A binder for the C-terminal domain of the bacterial replication initiator DnaA faces a mixed surface: exposed methionine, isoleucine and leucine side chains lie among lysines, arginines and glutamates. The problem is to cover the greasy groups without stranding the charges beside them. The structures and outcomes described here come from a model, so they are plausible predictions that no measurement has checked.

Target sequence: MRLAELSKTQKRNPMTKRIKDTIVASRIIEAVCDSAGIEPKEMLSYTRKWRVSYPRFAAMILIRRHTFMSLHDIGKIFKINHANVCYALRKLATSKPGDRLAATYQAAEQALIQQNENL

Starting binder: DDDDDDDEDEEEEEEEEEEFEEMIFDLLFEYVKDQNFSKRELLEEIRELIKELERVLVKAAKNGETKKSSKLYIRVLIKVIIRLKKMLKEMQ

The two are predicted to dock like this:
Amino acid sequence: MRLAELSKTQKRNPMTKRIKDTIVASRIIEAVCDSAGIEPKEMLSYTRKWRVSYPRFAAMILIRRHTFMSLHDIGKIFKINHANVCYALRKLATSKPGDRLAATYQAAEQALIQQNENL
Amino acid sequence: DDDDDDDEDEEEEEEEEEEFEEMIFDLLFEYVKDQNFSKRELLEEIRELIKELERVLVKAAKNGETKKSSKLYIRVLIKVIIRLKKMLKEMQ
């Protein structure tokens, strides 16, 4: 019987791939927290203060750019609906370079570049 | 009685790592539940994780990579493997 083997060759999402993406996501969260001067616990909390929520948006965007995680998977990391991840992407895309979110994102991106171990 | 204070510095580092571990486990075990893995499929996933752990351990031993990132990844791999083996036993 080889029918099940054909099904498996159609590229399932193996756990190792998901673990690797999630580890990359955790490293991005760490870098963003370092750049913003906040704790990972705060970032993963439900607080809406911009001091925490804008770094959280930056982390979402960077995870989207550096992993194969879907918007849905990213939402699960932060325990929010994927529509809120879309909101973060649109908010950055419509921001101007002096805006608080844009500045937060640039600092986070630079921190991630300096971390530059496996990204 | 007097030698209880050695844990403070390690406790702070472990607490930070435990937060990331919780995030990883939440996402990963939601995925595991969603897949409804058979016993055989779960065993295959465990085998792939063991291969990855072996590769990472060999690489860390050879190159002396950044200690913090390698430490977290190795710790997560080990704990995920242990928990999946426990799930496998409970499935019979």
């Amino acid at each position: 019987m080889r029918l099940a083997e054909l099904s498996k060759t159609q590229k399932r999402n193996p756990m190792t791939k998901r673990i690797k993406d999630t580890i990359v996501a955790s490293r991005i969260i760490e870098a963003v927290c370092d750049s913003a001067g906040i704790e990972p616990k705060e970032m993963l909390s439900y607080t809406r203060k911009w001091r925490v929520s804008y770094p959280r948006f930056a982390a979402m965007i960077l995870i989207r750019r550096h992993t194969f995680m879907s918007l849905h998977d990213i939402g699960k990391i932060f325990k929010i609906n994927h529509a809120n991840v879309c909101y973060a992407l649109r908010k950055l895309a419509t921001s101007k370079p002096g805006d608080r979110l844009a500045a937060t994102y640039q600092a986070a991106e630079q921190a991630l570049i300096q971390q530059n171990e496996n990204l | 009685d007097d030698d209880d204070d050695d844990d403070e510095d390690e406790e702070e580092e472990e607490e930070e790592e435990e937060e990331f571990e919780e995030m990883i486990f939440d996402l990963l075990f939601e995925y595991v539940k969603d897949q409804n893995f058979s016993k055989r499929e779960l065993l295959e996933e465990i085998r792939e994780l063991i291969k990855e752990l072996e590769r990472v351990l060999v690489k860390a031993a050879k190159n002396g990579e950044t200690k913090k990132s390698s430490k977290l990844y190795i710790r997560v791999l080990i704990k995920v493997i242990i928990r999946l083996k426990k799930m496998l036993k409970e499935m019979q």

The binder has 92 residues and three helices. Its first helix initially lays F20, M23 and L27 against the target, while the second and third contribute L49 and Y73. Every mutation below is in the binder, and each mutant is made from and compared with the best design so far.

E to Q at position 41 performs about the same in silico and is not kept. Neither side chain holds a steady target contact from this second-helix site, so removing the charge probably has little to act on.

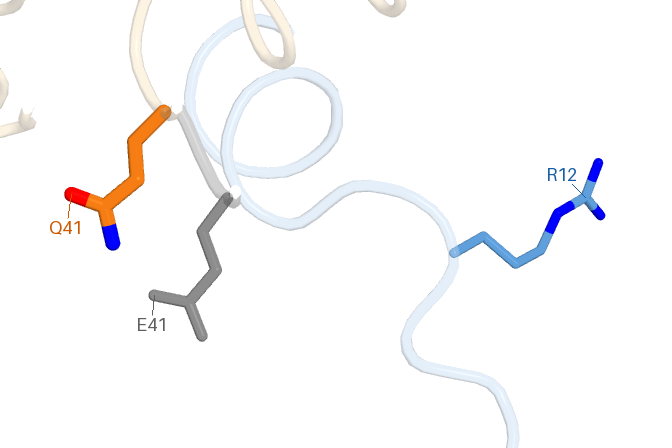
E to Q at position 41 near target R12, with the old side chain gray, the new one orange and the target blue. Throughout, dashed lines are the polar contacts of just the one model drawn; a bond that most other predictions lack is treated as absent in the text.

M to Y at position 23, Y to D at 31 and E to D at 65 together outperform the start in silico and are carried forward. Y23 gives up methionine's packing on target S26 and I29, retains L44 and I77, and hydrogen-bonds to the target backbone at K76 and I77. Further along the first helix, D31 trades packing on target M15 and R18 for a salt bridge with R18. Either polar interaction could help; loop position 65 has no steady contact.

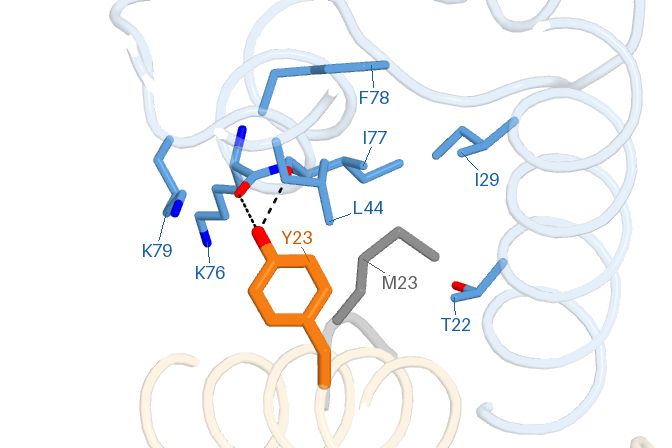
M to Y at position 23, with target L44, K76 and I77 among its neighbors.

E to N at position 16, D to L at 31 and L to V at 72 underperform in silico and are dropped. N16 removes a like charge near target E39, but L31 exchanges the R18 salt bridge for packing on target K76, and the shorter V72, in the third helix, loses target I23. Those losses may outweigh the relief.

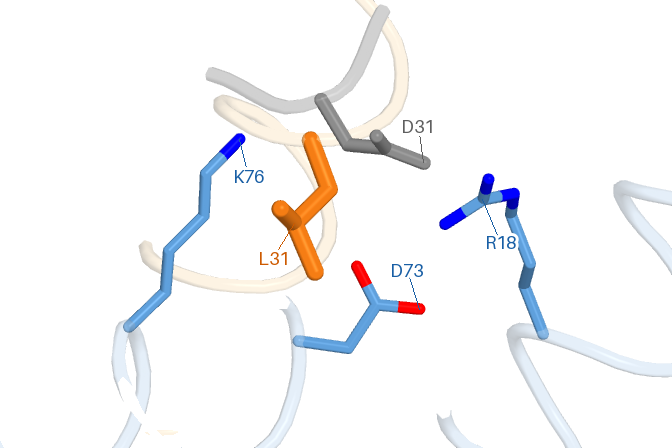
D to L at position 31, with target R18, D73 and K76.

With E to R at position 19, E to L at 52 and R to P at 55, the mutant underperforms badly in silico and is discarded. The model cannot place it reliably. Binder E19 and E52 had formed salt bridges with target K41 and K20, and proline may also disrupt the second helix.

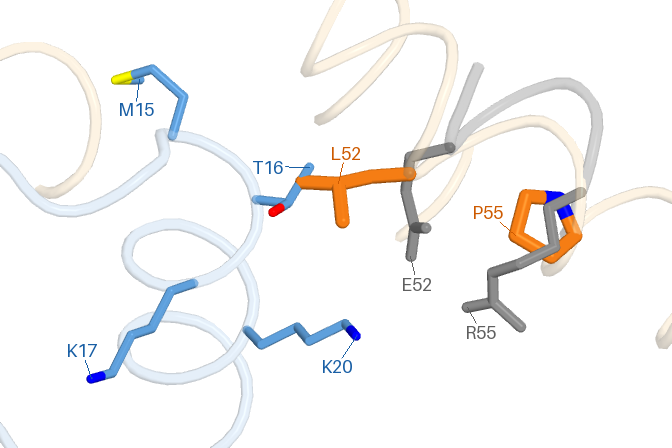
E to L at position 52 and R to P at 55, overlaid on the earlier pose near target T16 and K20.

Y to D at position 23, I to S at 24 and Q to D at 35 come out level in silico and are not kept. The binder docks differently: D23 only grazes target K79, S24 moves from target T22 and S26 to L44 and the I77 backbone, and D35 loses a backbone hydrogen bond to target R12. The new arrangement may compensate for the missing tyrosine.

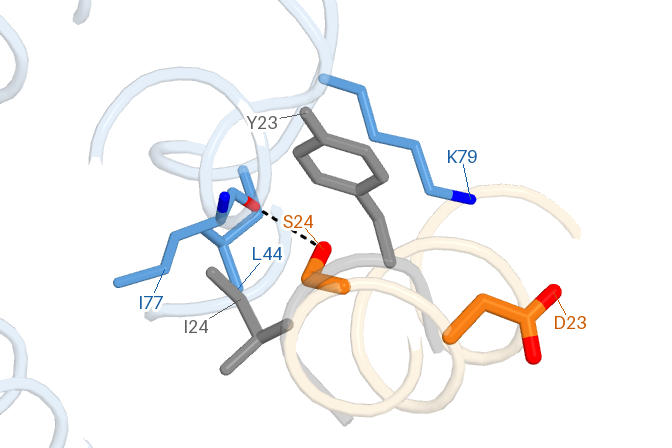
Y to D at position 23 and I to S at 24, in the new pose beside target L44, I77 and K79.

Y to H at position 23, L to I at 49 and L to F at 77 underperform in silico and are set aside. H23 keeps the hydrogen bond to the target's K76 backbone but loses the one to I77, along with packing on L44. I49 swaps target T16 for I19, and F77 reaches target I23. The pose shifts and binder F20 leaves target S26 and I29, a possible cost.

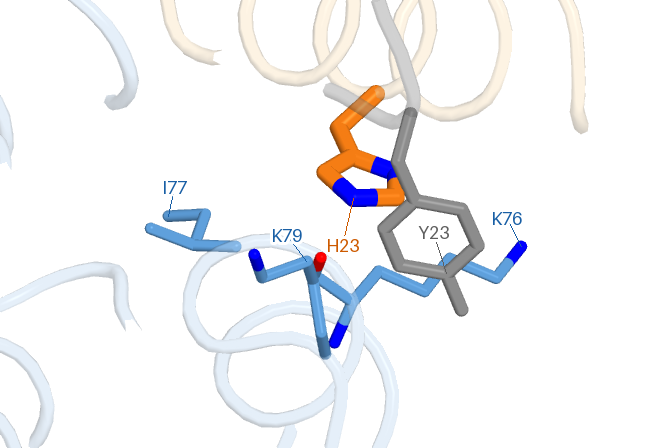
Y to H at position 23, in the new pose beside target K76, I77 and K79.

D to G at position 31, E to F at 41 and V to I at 80 underperform by a wide margin in silico and are dropped. No dependable pose emerges. The mutations remove salt bridges to target R18 and R12 and enlarge a side chain that rested on target I19; glycine may loosen the first helix too.

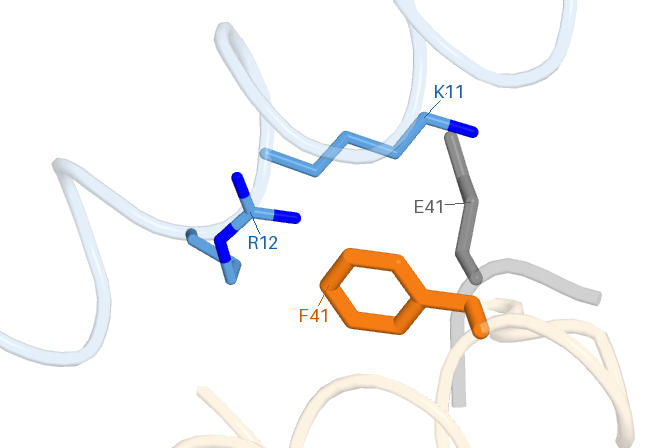
E to F at position 41, with target K11 and R12.

F to L at position 20, I to Y at 24, E to A at 52 and K to A at 67 make no appreciable difference in silico and are not kept. L20 retains only target P40 from phenylalanine's broad patch, while Y24 extends to target I29, perhaps filling in. A52 loses the salt bridge to target K20, and A67 a glancing contact with target L119.

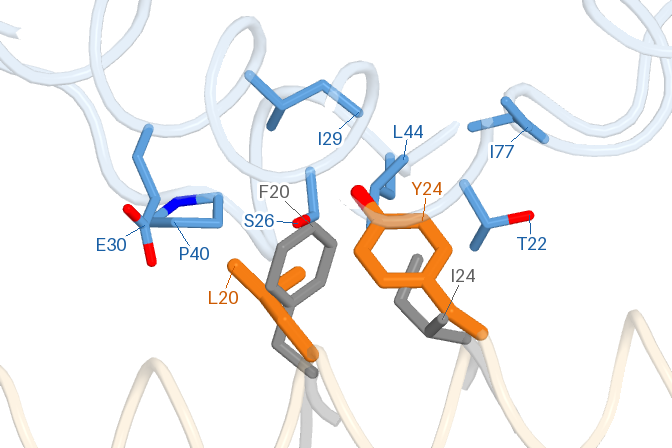
F to L at position 20 and I to Y at 24, near target S26, I29 and P40.

D to R at position 5 ties in silico and is not retained. Neither residue engages the target steadily from the start of the first helix.

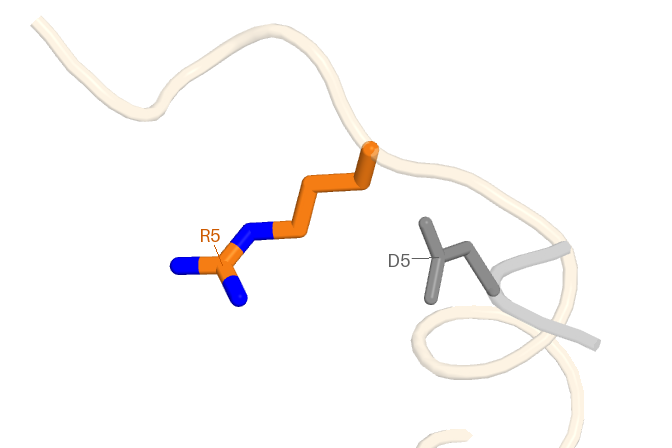
D to R at position 5, with no target residue close enough to draw.

D to S at position 1, D to R at 5, E to N at 16 and V to I at 32 outperform the best design so far in silico and are carried forward. N16 replaces likely repulsion from target E39 with a hydrogen bond, I32 keeps packing on target M15, and positions 1 and 5 remain out of contact. N16 is a plausible contributor, although it did not rescue the earlier mutant containing it.

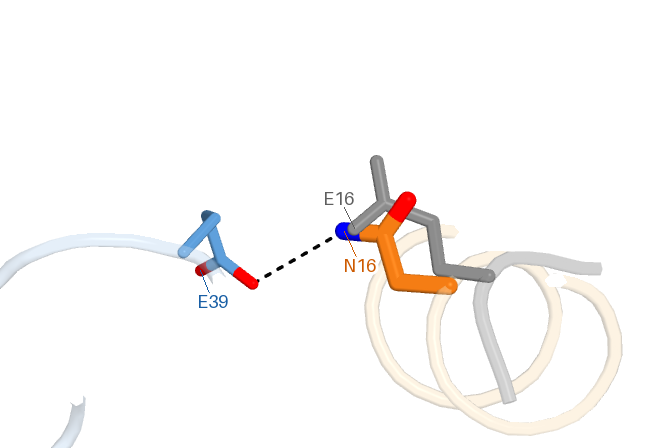
E to N at position 16, with target E39.

L to K at position 28, E to S at 45 and Y to P at 73 heavily underperform in silico and are discarded. The docking becomes uncertain. Lysine brings positive charge to a site that touched target R18 and I19, serine shortens a side chain that covered target M15, and proline removes a ring from target I19, K20 and I23 while possibly bending the third helix.

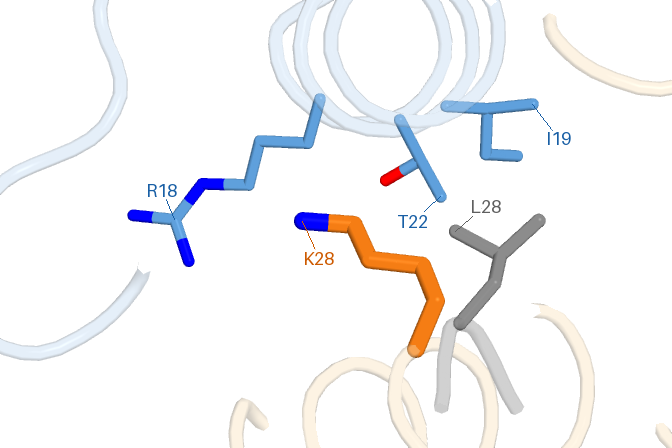
L to K at position 28, with target R18, I19 and T22.

L to I at position 28, alone, outperforms in silico and is kept. The side chain stays on target I19 and exchanges R18 for T22, while binder E41 regains a salt bridge with target R12. Since the two residues are isomers, the benefit probably comes from shape, with isoleucine's earlier branch fitting better.

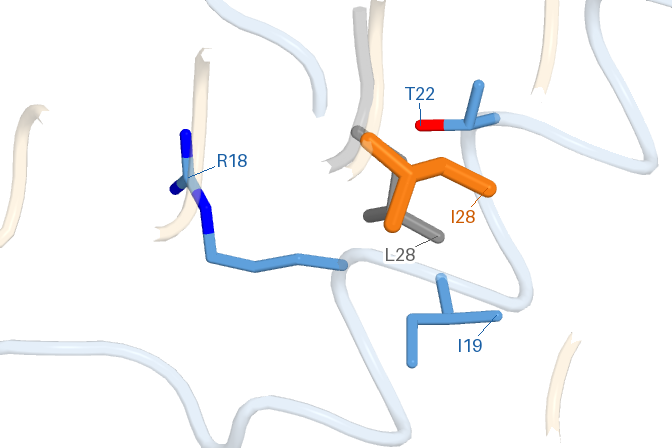
L to I at position 28, with target R18, I19 and T22.

F to M at position 20, D to L at 31 and L to M at 72 underperform severely in silico and are dropped. M20 holds target S26 and I29 but loses E30, P40 and L44. Once more, L31 forfeits the salt bridge to target R18 and position 72 loses target I23, though the combination prevents blaming any one change.

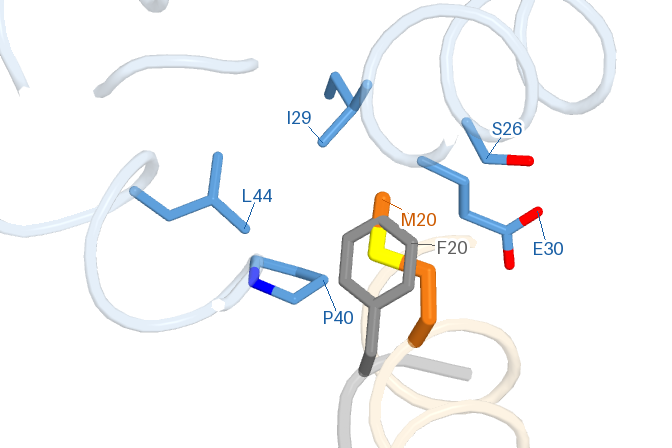
F to M at position 20, with target S26, I29, E30, P40 and L44.

E to Q at position 44, E to L at 45 and L to Y at 77 outperform in silico and form the best design so far. In a shifted pose, the previously unengaged position 44 hydrogen-bonds to the target's K11 backbone and touches N13. L45 covers target T16 and I19 as well as M15, a mostly greasy patch that should suit leucine better than glutamate. Y77 rests on target I23, where leucine had only brushed I19.

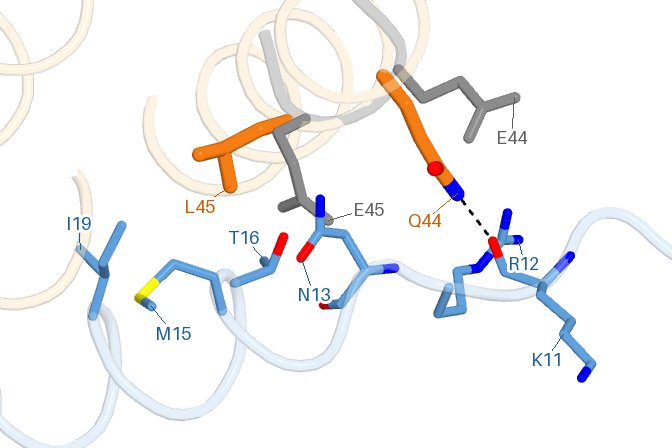
E to Q at position 44 and E to L at 45, in the new pose near target K11, N13, M15 and I19.

E to T at position 52 underperforms in silico and is not kept. Both residues skim target T16, and only glutamate approaches K20. Such faint contacts do not explain the decline, though threonine's poorer helix propensity might contribute.

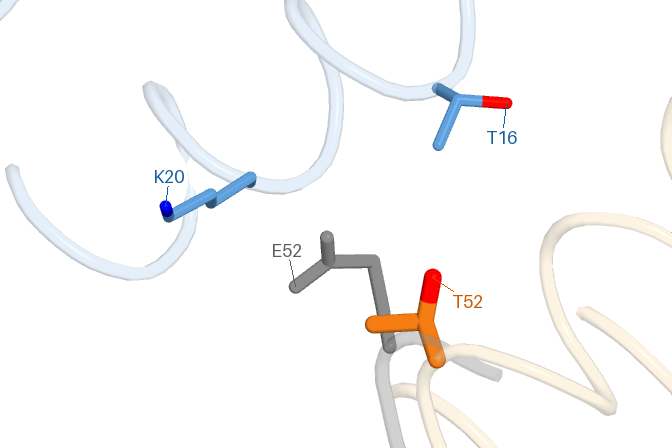
E to T at position 52, with target T16 and K20.

D to P at position 4, E to L at 8 and E to Q at 41 hold even in silico and are not kept. Positions 4 and 8 have no steady contacts. Q41 gains a backbone hydrogen bond to target N13, while binder N63 loses a hydrogen bond to target N118.

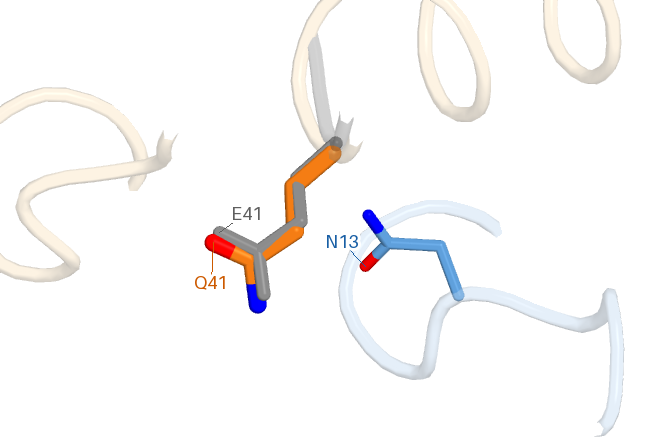
E to Q at position 41, with target N13.

The best design overall is the mutant that introduced Q44, L45 and Y77. It far outperforms the start in silico, with a confidently predicted interface.

Final binder: SDDDRDDEDEEEEEENEEEFEEYIFDLIFEDIKDQNFSKRELLQLIRELIKELERVLVKAAKNGDTKKSSKLYIRVYIKVIIRLKKMLKEMQ

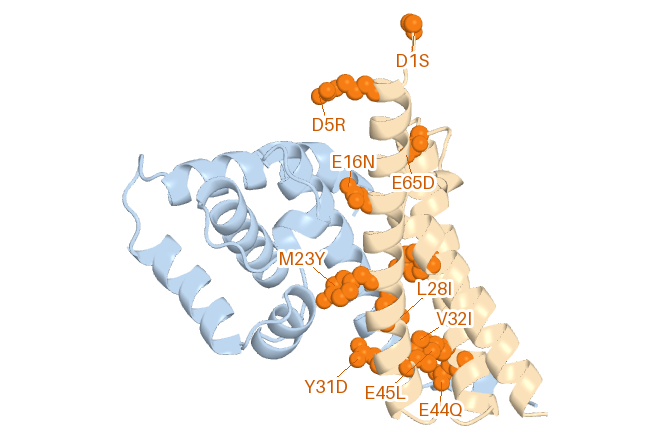
The final complex, with the target pale blue, the binder pale orange and side chains that differ from the start as orange spheres.

For this target, the predictions favor a nonpolar center with polar partners at its edges. Binder I28, I32 and L45 cover the patch around target M15 and I19, with isoleucine preferred over leucine at 28, the only gain traced to a single mutation. Binder V76 and Y77 cover target I23. Aromatic F20 spans target I29, P40 and L44, and Y23 combines packing with hydrogen bonds to the target's K76 and I77 backbone, although each was replaced without loss in a mutant that also changed position 24.

At the edges, the predictions favor an acid at binder 31 facing target R18 and K76, neutral amides at 16 and 44, and glutamate over threonine at 52. They give little reason to adjust the binder's first few residues alone. They caution against proline or glycine within the contacting stretches of helix, lysine at 28, and removing the acid at 31, though each was tested only alongside other mutations.